# Antibody Fv design against an SCP2 domain-containing protein

The target was an SCP2 domain-containing protein from Verrucomicrobiota, possibly one domain of a longer chain. The site covered several strands, their adjoining loops and the C-terminal segment, a surface where acidic side chains mixed with arginines.

Target sequence: MNALETLIAEAATRRLGGAGRVTALTLGTEDVDVTVELDGQPAPVSFRAEGLRWSVQGGDFRLTFAAARCSLPWLHALLQAWAEKTGRTVTFPDELRFLPLKLRLRRAD

Starting Fv: VH: QVQLVQSGAEVKKPGSSVKVSCKASGYTFTDYPINWVRQAPGQGLEWMGRVLPSKGITDYAEKFKKRVTITADKSTSTAYMELSSLRSEDTAVYYCARRDYSPSMKEYWGQGTLVTVSS VL: EIVLTQSPDFQSVTPKEKVTITCSANSAVLDMYWYQQKPDQSPKLWVHGVDELASGVPSRFSGSGSGTDFTLTINSLEAEDAATYYCHHNQGGKWTFGGGTKVEIK

Folding the sequences together gives this model.
């Protein structure tokens, strides 16, 4: 993992609140692959998001994706329902901490 | 109609360099990564690297990292792949490609550029 | 790094018979793409998302698999299906390809 990937993996691990640990993360220009060791799971759980784009709208940092997948079938099904409900969009208040992502990821038109 | 049109075939001597162009049309060039893939005669496909034209950000396959330079010229909507220190095993067809992660998933390939390296 | 191994390298198959092409990854992956390539042509996206046929691909094709083992199947081979097929994986923007499987009509 490079420095940016390591920072993202560490931040994601903290958000798991002790339930697991991000052990691998690979960030491309429009995709990300993540491997997580979750408490109670006998094998690592993998996630992938494709077609990642960012934008800033009304002071919000927005990430959109075309598709997302998970290696654990029940969690994959929940991920699909969540993606449909949210319109494949994750929104945050725009902050300077997102600048490395803005420099790495494809911008939305 | 998205289109990727590549420069013509080239014959090169060992130790020289080649620069293949890939001119894009029919879409916003700066918003989509361009990938480069080569195929030696009778062989399989081999990814060389990629550029995101809006930022000039590149990623290279480890095999080519020391010899390949991939660039983009936003004013002409053209991506370039330059391979240096050519060897006979670099004889191949070189392709540029763009992937569109839409619900229908679309992919566009250039016609290919034959580079022949011979003494 | 992901390495993809295709099998077999070559098949000669009687028309209307089933063709099975396998692709094995050296570690578990979430997704697999398949390409069709005919002589002197660029590769064409054939399957994405493991089992989603690209636009214009005949329904006699199907993709399947999970973990490390993936399959492209032609349930009744037609003459126009003679081509080389490649599996492909994209991990964080790094593309890898299998070695290819050439399918010919017997």
């Amino acid at each position: 993992m490079n420095a940016l990937e390591t920072l993202i993996a560490e931040a994601a691990t903290r958000r798991l609140g002790g339930a697991g640990r991000v052990t691998a993360l690979t960030l491309g220009t429009e995709d990300v692959d993540v491997t997580v060791e979750l408490d109670g799971q006998p094998a690592p759980v993998s996630f992938r998001a494709e077609g990642l784009r960012w934008s800033v709208q009304g002071g919000d940092f927005r990430l959109t994706f075309a598709a997302a997948r998970c290696s654990l079938p029940w969690l994959h099904a929940l991920l699909q329902a969540w993606a449909e409900k949210t319109g494949r969009t994750v929104t945050f208040p725009d902050e300077l901490r997102f600048l490395p992502l803005k420099l790495r990821l494809r911008r939305a038109d | 109609q998205v289109q990727l049109v590549q420069s013509g075939a080239e014959v090169k001597k060992p130790g020289s360099s080649v620069k293949v162009s890939c001119k894009a049309s029919g879409y916003t060039f700066t918003d989509y990564p361009i990938n480069w893939v080569r195929q030696a005669p009778g062989q399989g496909l081999e990814w060389m690297g990629r550029v995101l034209p809006s930022k000039g950000i590149t990623d290279y396959a480890e095999k080519f990292k020391k010899r390949v330079t991939i660039t983009a010229d936003k004013s002409t909507s053209t991506a370039y792949m330059e391979l240096s220190s050519l060897r006979s095993e670099d004889t191949a067809v070189y392709y540029c490609a763009r992937r569109d992660y839409s619900p229908s998933m679309k992919e566009y390939w250039g016609q290919g550029t034959l580079v022949t390296v011979s003494s | 790094e992901i390495v993809l191994t295709q099998s077999p390298d070559f098949q000669s198959v009687t028309p209307k018979e089933k063709v099975t092409i396998t692709c094995s990854a050296n570690s578990a992956v979430l997704d697999m793409y398949w390409y069709q390539q005919k002589p002197d042509q660029s590769p064409k996206l054939w399957v994405h998302g493991v089992d989603e046929l690209a636009s214009g691909v005949p329904s006699r094709f199907s993709g399947s698999g999970s973990g490390t083992d993936f399959t492209l199947t032609i349930n009744s081979l037609e003459a126009e299906d003679a081509a080389t097929y490649y599996c492909h994986h994209n991990q964080g923007g790094k593309w890898t390809f299998g070695g290819g499987t050439k399918v010919e009509i017997k």

Binder residues carry H: or L: for the heavy or light chain, and target residues have no prefix. Numbering is sequential along each chain and follows no antibody scheme. All structures were computed, and every effect on binding was judged from the modelled interface rather than measured.

## CDR-H2 and CDR-L3 at T29, R104 and D33

The first candidate, H:L52Q, was predicted to have a far less stable interface. The leucine in CDR-H2 had rested against T29, whereas the glutamine variant could not be placed reliably on the target. A need for nonpolar packing was one possible reading, but there were no new contacts to check it against. The starting Fv remained the template, the best design so far and the basis of the next candidate.

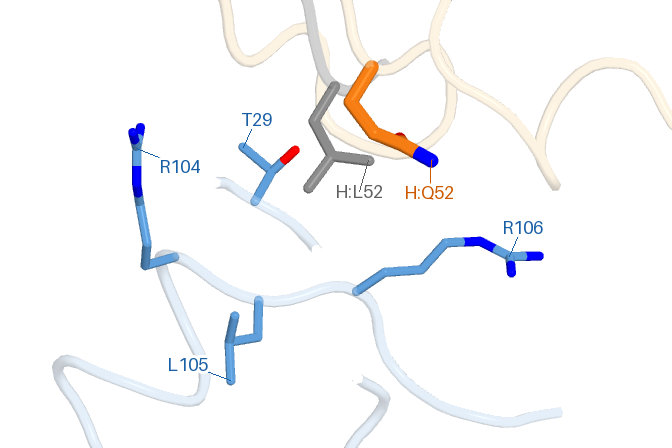
H:L52Q near T29, R104, L105 and R106, with the old side chain gray, the new one orange and target residues blue. The close-ups each come from a single predicted structure, whose polar contacts are dashed; the text goes by what most predictions agree on, which may be fewer bonds.

For H:I57V, the predicted outcome was a gain of affinity, and this candidate became the template. Both side chains lay against R104. Valine kept that contact with one carbon fewer, and the contacts did not explain its advantage.

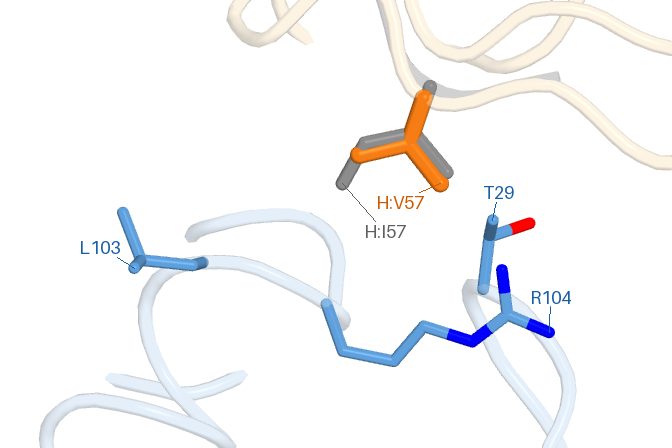
H:I57V with T29, L103 and R104.

Swapping in H:D59V+L:Q91K was expected to give a far weaker binder, and neither mutation was kept. Valine abolished the salt bridge from H:D59 to R104, and H:V57 lost its hold on that arginine too. In CDR-L3, lysine preserved the glutamine's contact with D33 and also reached T26. Releasing R104 seemed the likelier cause, although neither mutation was tried alone.

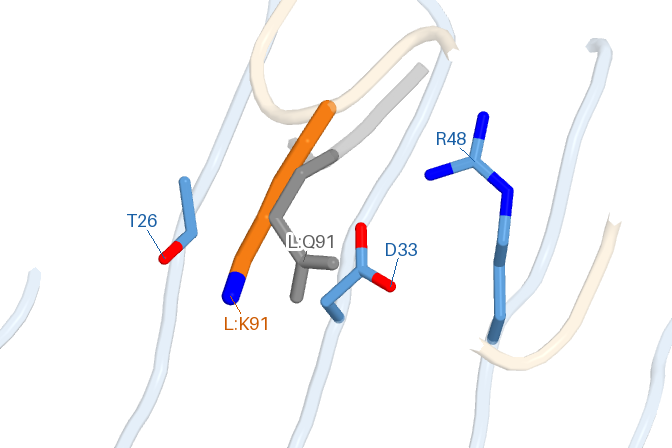
L:Q91K with T26, D33 and R48.

## CDR-L1 and CDR-H3 around E50

The modelled interface after L:D31T was more stable, and the mutation joined the template. The aspartate in CDR-L1 had touched R69 but also sat near the negatively charged E50. Threonine only grazed R48, E50 and R69, so the benefit probably came from relieving repulsion.

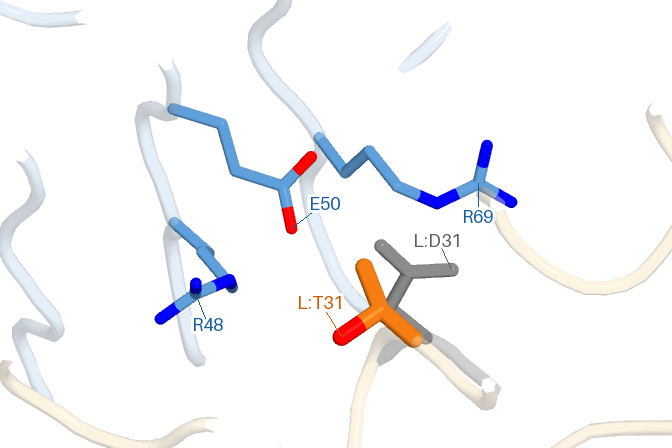
L:D31T with R48, E50 and R69.

H:Y101D brought a predicted loss of affinity and was dropped. The CDR-H3 tyrosine had lain across E30, E50 and G51. Aspartate kept the G51 contact and formed salt bridges with R53 and R106, but placed a negative charge beside E30. The new ion pairs apparently could not make up for that repulsion and the missing ring.

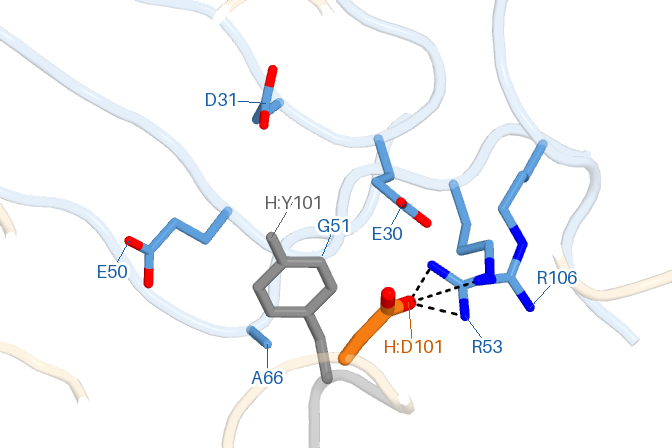
H:Y101D with E30, E50, G51, R53 and R106.

## The L103 helix, the strand face and neighboring loops

Introducing H:K55S+H:M105F was predicted to strengthen binding, and both mutations were carried forward. The CDR-H2 lysine had leaned on L103, and serine kept that contact while adding a hydrogen bond to the L103 backbone. Neither methionine nor phenylalanine at H:105, in CDR-H3, engaged the target consistently. Elsewhere, hydrogen bonds appeared from L:T31 to R48 and from the L:G49 backbone to R69, while one between L:G92 and G28 disappeared. The serine's new bond offered a reasonable explanation, but the two mutations' effects could not be separated.

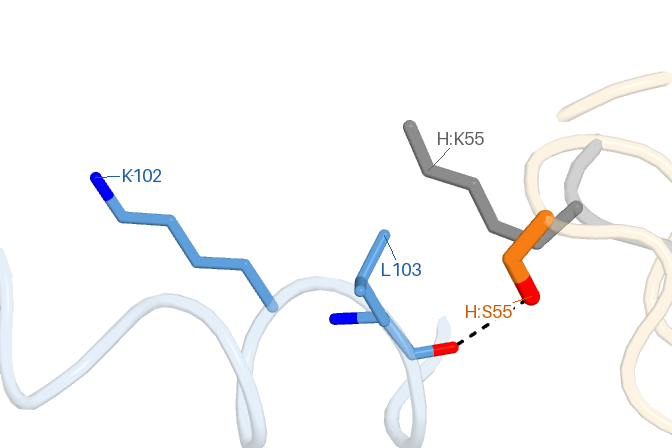
H:K55S with K102 and L103.

With L:L30I, the computed interface was about as stable as before, and the template kept leucine. That CDR-L1 side chain covered S46, F47, R48, R69, C70 and S71. Isoleucine reached the same patch apart from C70, suggesting that either aliphatic shape suited it.

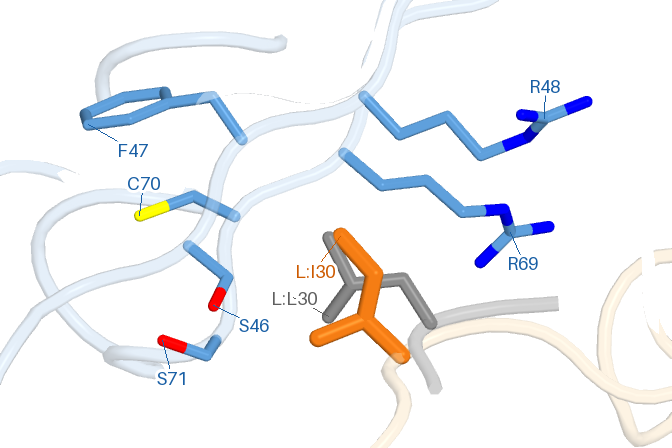
L:L30I with S46, F47, R48, R69, C70 and S71.

The prediction for H:S55D+H:Y101E was a large loss of affinity, and the pair was discarded. Aspartate gave up the serine's contacts with L103 and merely brushed R104. Glutamate formed a salt bridge with R48 and hydrogen bonds to E30 and G51, but put a charge among E30, D31 and E50 where tyrosine had been neutral. Repulsion there would agree with H:Y101D, though the change at H:55 may also have contributed.

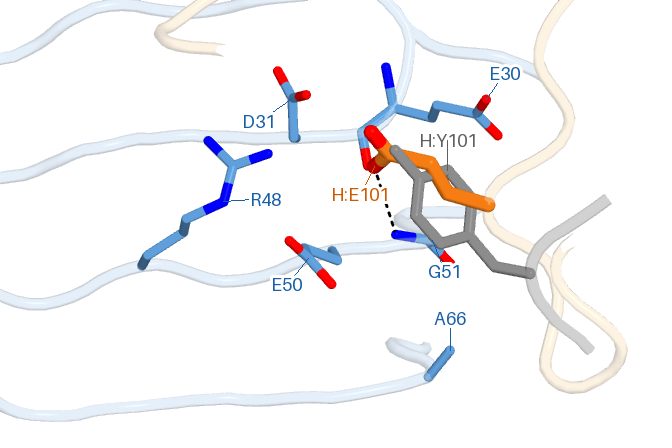
H:Y101E with E30, D31, R48, E50 and G51.

## The C-terminal segment and the strand carrying D33

Swapping in H:T58I was expected to leave an equally good binder, so the template stood. Threonine had been only marginally in touch with R104, and isoleucine made no lasting contact. This CDR-H2 side chain appeared to contribute little directly.

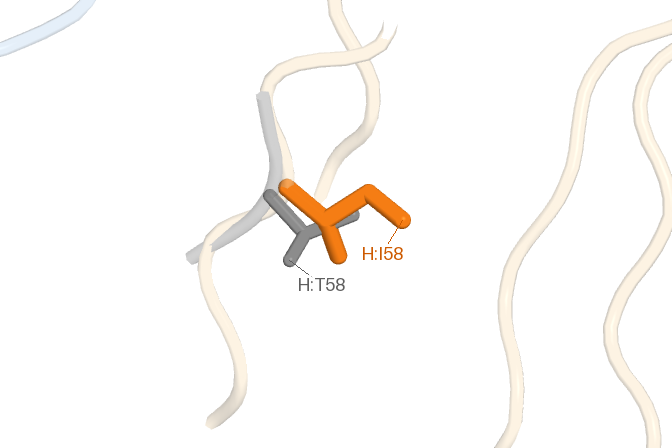
H:T58I, with no target residue close enough to be drawn.

After H:D31M+L:Q91R, predicted interface stability was roughly unchanged, and neither mutation was adopted. Methionine in CDR-H1 retained the backbone hydrogen bond to R106 and added packing against R107 and D109. Arginine added a salt bridge to the existing D33 contact and reached T26. These gains may have been offset as H:V57 left R104 and the CDR-L3 backbone lost hydrogen bonds to D31 and D33.

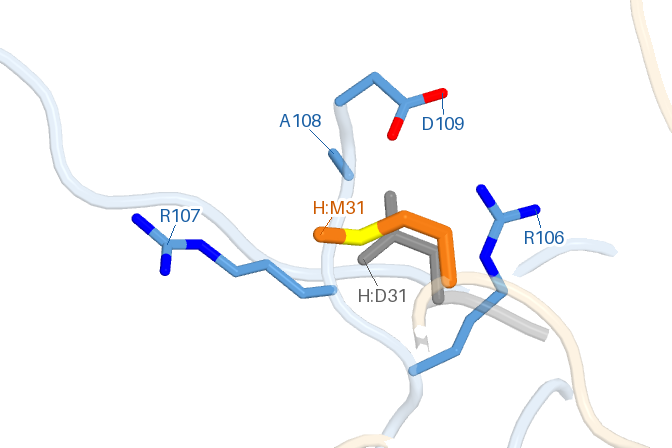
H:D31M with R106, R107, A108 and D109.

For L:G92K, no clear change in affinity was predicted, and glycine stayed. Lysine preserved the backbone hydrogen bond to D33 and reached T26, but several bonds elsewhere were lost, including that from L:G93 to D31. The position seemed to have room for a long side chain without profiting from it.

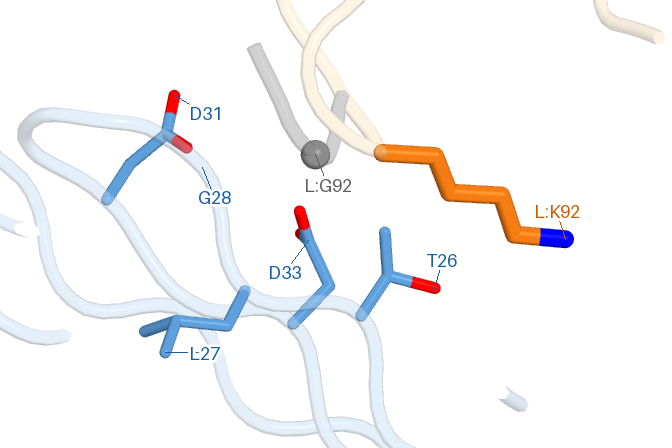
L:G92K with T26, G28, D31 and D33.

## Side chains around R48, E50 and R104

Substituting L:T31L gave a binder of similar computed strength, and the template kept threonine. Leucine traded the hydrogen bond to R48 for packing against R48, E50 and R69. The similar showing of two different neutral residues supported the idea that removing the original charge was what mattered.

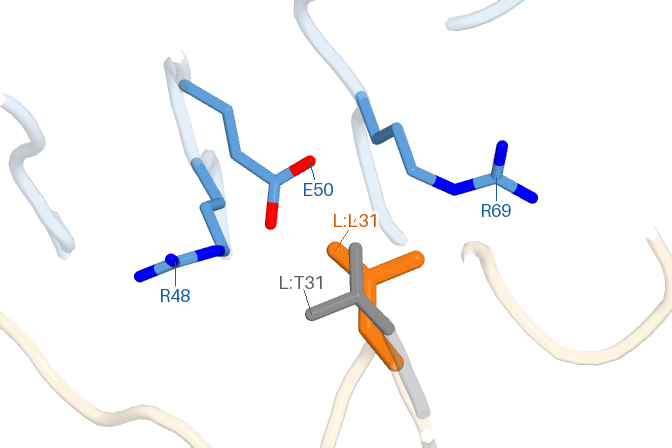
L:T31L with R48, E50 and R69.

The interface after H:V57L was modelled as about equally stable, and valine was retained. Leucine still lay against R104. The H:D59 salt bridge was lost, while H:T30 gained a hydrogen bond to R107, so that bridge did not appear indispensable. Because leucine is as large as the original isoleucine, size alone could not explain valine's earlier advantage.

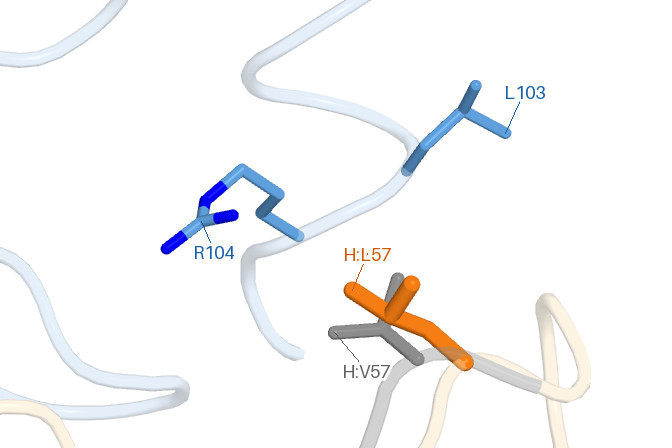
H:V57L with L103 and R104.

L:Y33F left predicted affinity about the same and was not carried forward. Removing the hydroxyl erased this CDR-L1 residue's hydrogen bond to E50, and other light-chain bonds to R48 and R69 also disappeared. The contacts did not explain why these losses cost so little.

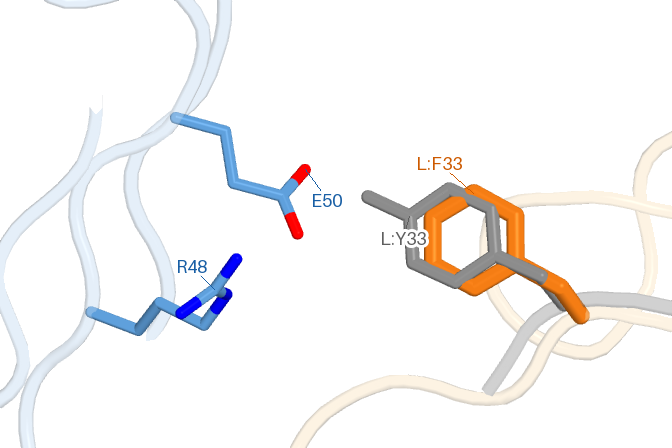
L:Y33F with R48 and E50.

## The T29 loop and the strand face

With L:G93N swapped in, the Fv was expected to bind about as well, and the template was unchanged. The glycine backbone had hydrogen-bonded to D31, whereas asparagine touched G28 and bonded to T29, including its backbone. This looked like an even exchange of polar contacts.

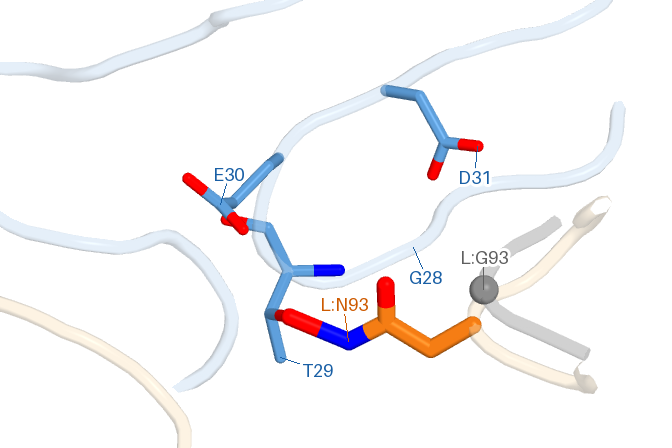
L:G93N with G28, T29, E30 and D31.

The predicted interface after L:L30R was far less stable, and leucine stayed. Arginine hydrogen-bonded to T35 and S46, but its packing extended only to S46 and F47, leaving R48, R69, C70 and S71. A flexible, positively charged side chain probably suited this arginine-flanked patch much less than compact leucine or isoleucine did.

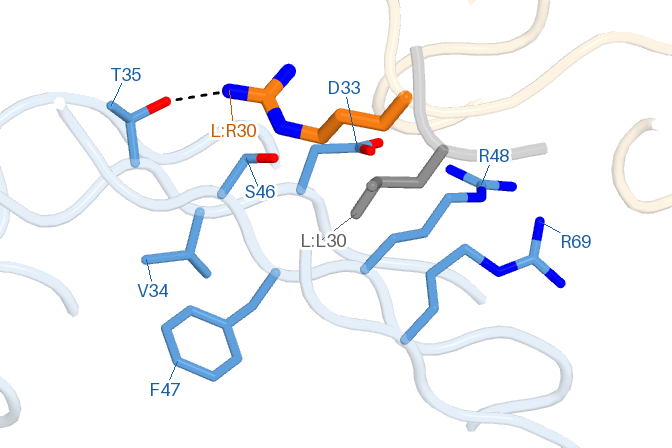
L:L30R with T35, S46, F47, R48 and R69.

For H:S102Y, the computed outcome was little change in affinity, and serine was kept. Serine had sat at the limit of contact with R53 and A66, and tyrosine settled against both. The added CDR-H3 packing may have been balanced by the loss of the hydrogen bond from L:T31 to R48.

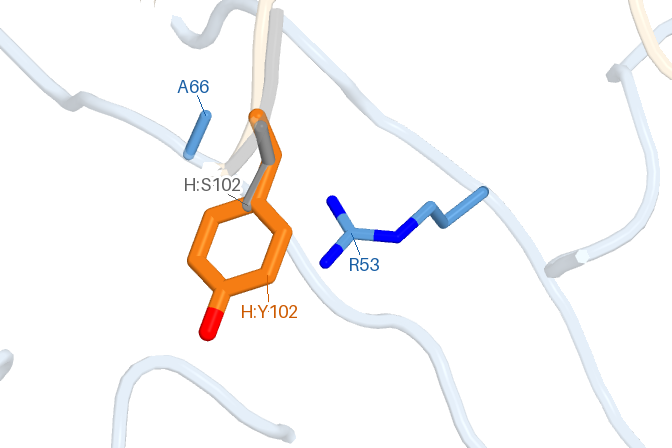
H:S102Y with R53 and A66.

## The whole interface

The best design was H:K55S+H:I57V+H:M105F+L:D31T. It was predicted to bind far better than the starting Fv, and its interface was modelled with confidence.

Final Fv: VH: QVQLVQSGAEVKKPGSSVKVSCKASGYTFTDYPINWVRQAPGQGLEWMGRVLPSSGVTDYAEKFKKRVTITADKSTSTAYMELSSLRSEDTAVYYCARRDYSPSFKEYWGQGTLVTVSS VL: EIVLTQSPDFQSVTPKEKVTITCSANSAVLTMYWYQQKPDQSPKLWVHGVDELASGVPSRFSGSGSGTDFTLTINSLEAEDAATYYCHHNQGGKWTFGGGTKVEIK

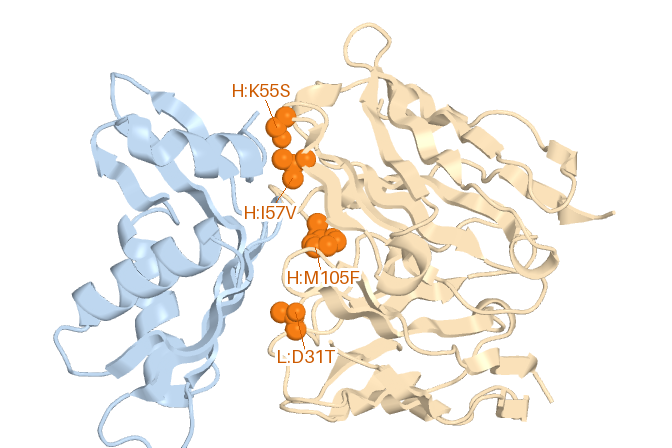
The final complex, with the target pale blue, the binder pale orange and side chains that differ from the start as orange spheres.

On the light chain, the predictions favored leucine or isoleucine at L:30, spread over the patch around F47 and R69, and a neutral residue such as threonine or leucine at L:31, beside E50. CDR-L3 met D31 and D33 largely through backbone hydrogen bonds, and larger side chains there brought no net gain.

On the heavy chain, they favored tyrosine at H:101 across E30, E50 and G51, and leucine at H:52 against T29, L105 and R106. R104 was best served by valine or leucine at H:57, probably helped by aspartate at H:59. Serine at H:55, bonded to the L103 backbone, was supported only jointly with phenylalanine at H:105.

The predictions argued against acidic residues near E30 and E50, arginine at L:30 and glutamine at H:52. On this mixed-charge surface, preserving packing and avoiding like-charge neighbors appeared more useful than adding salt bridges.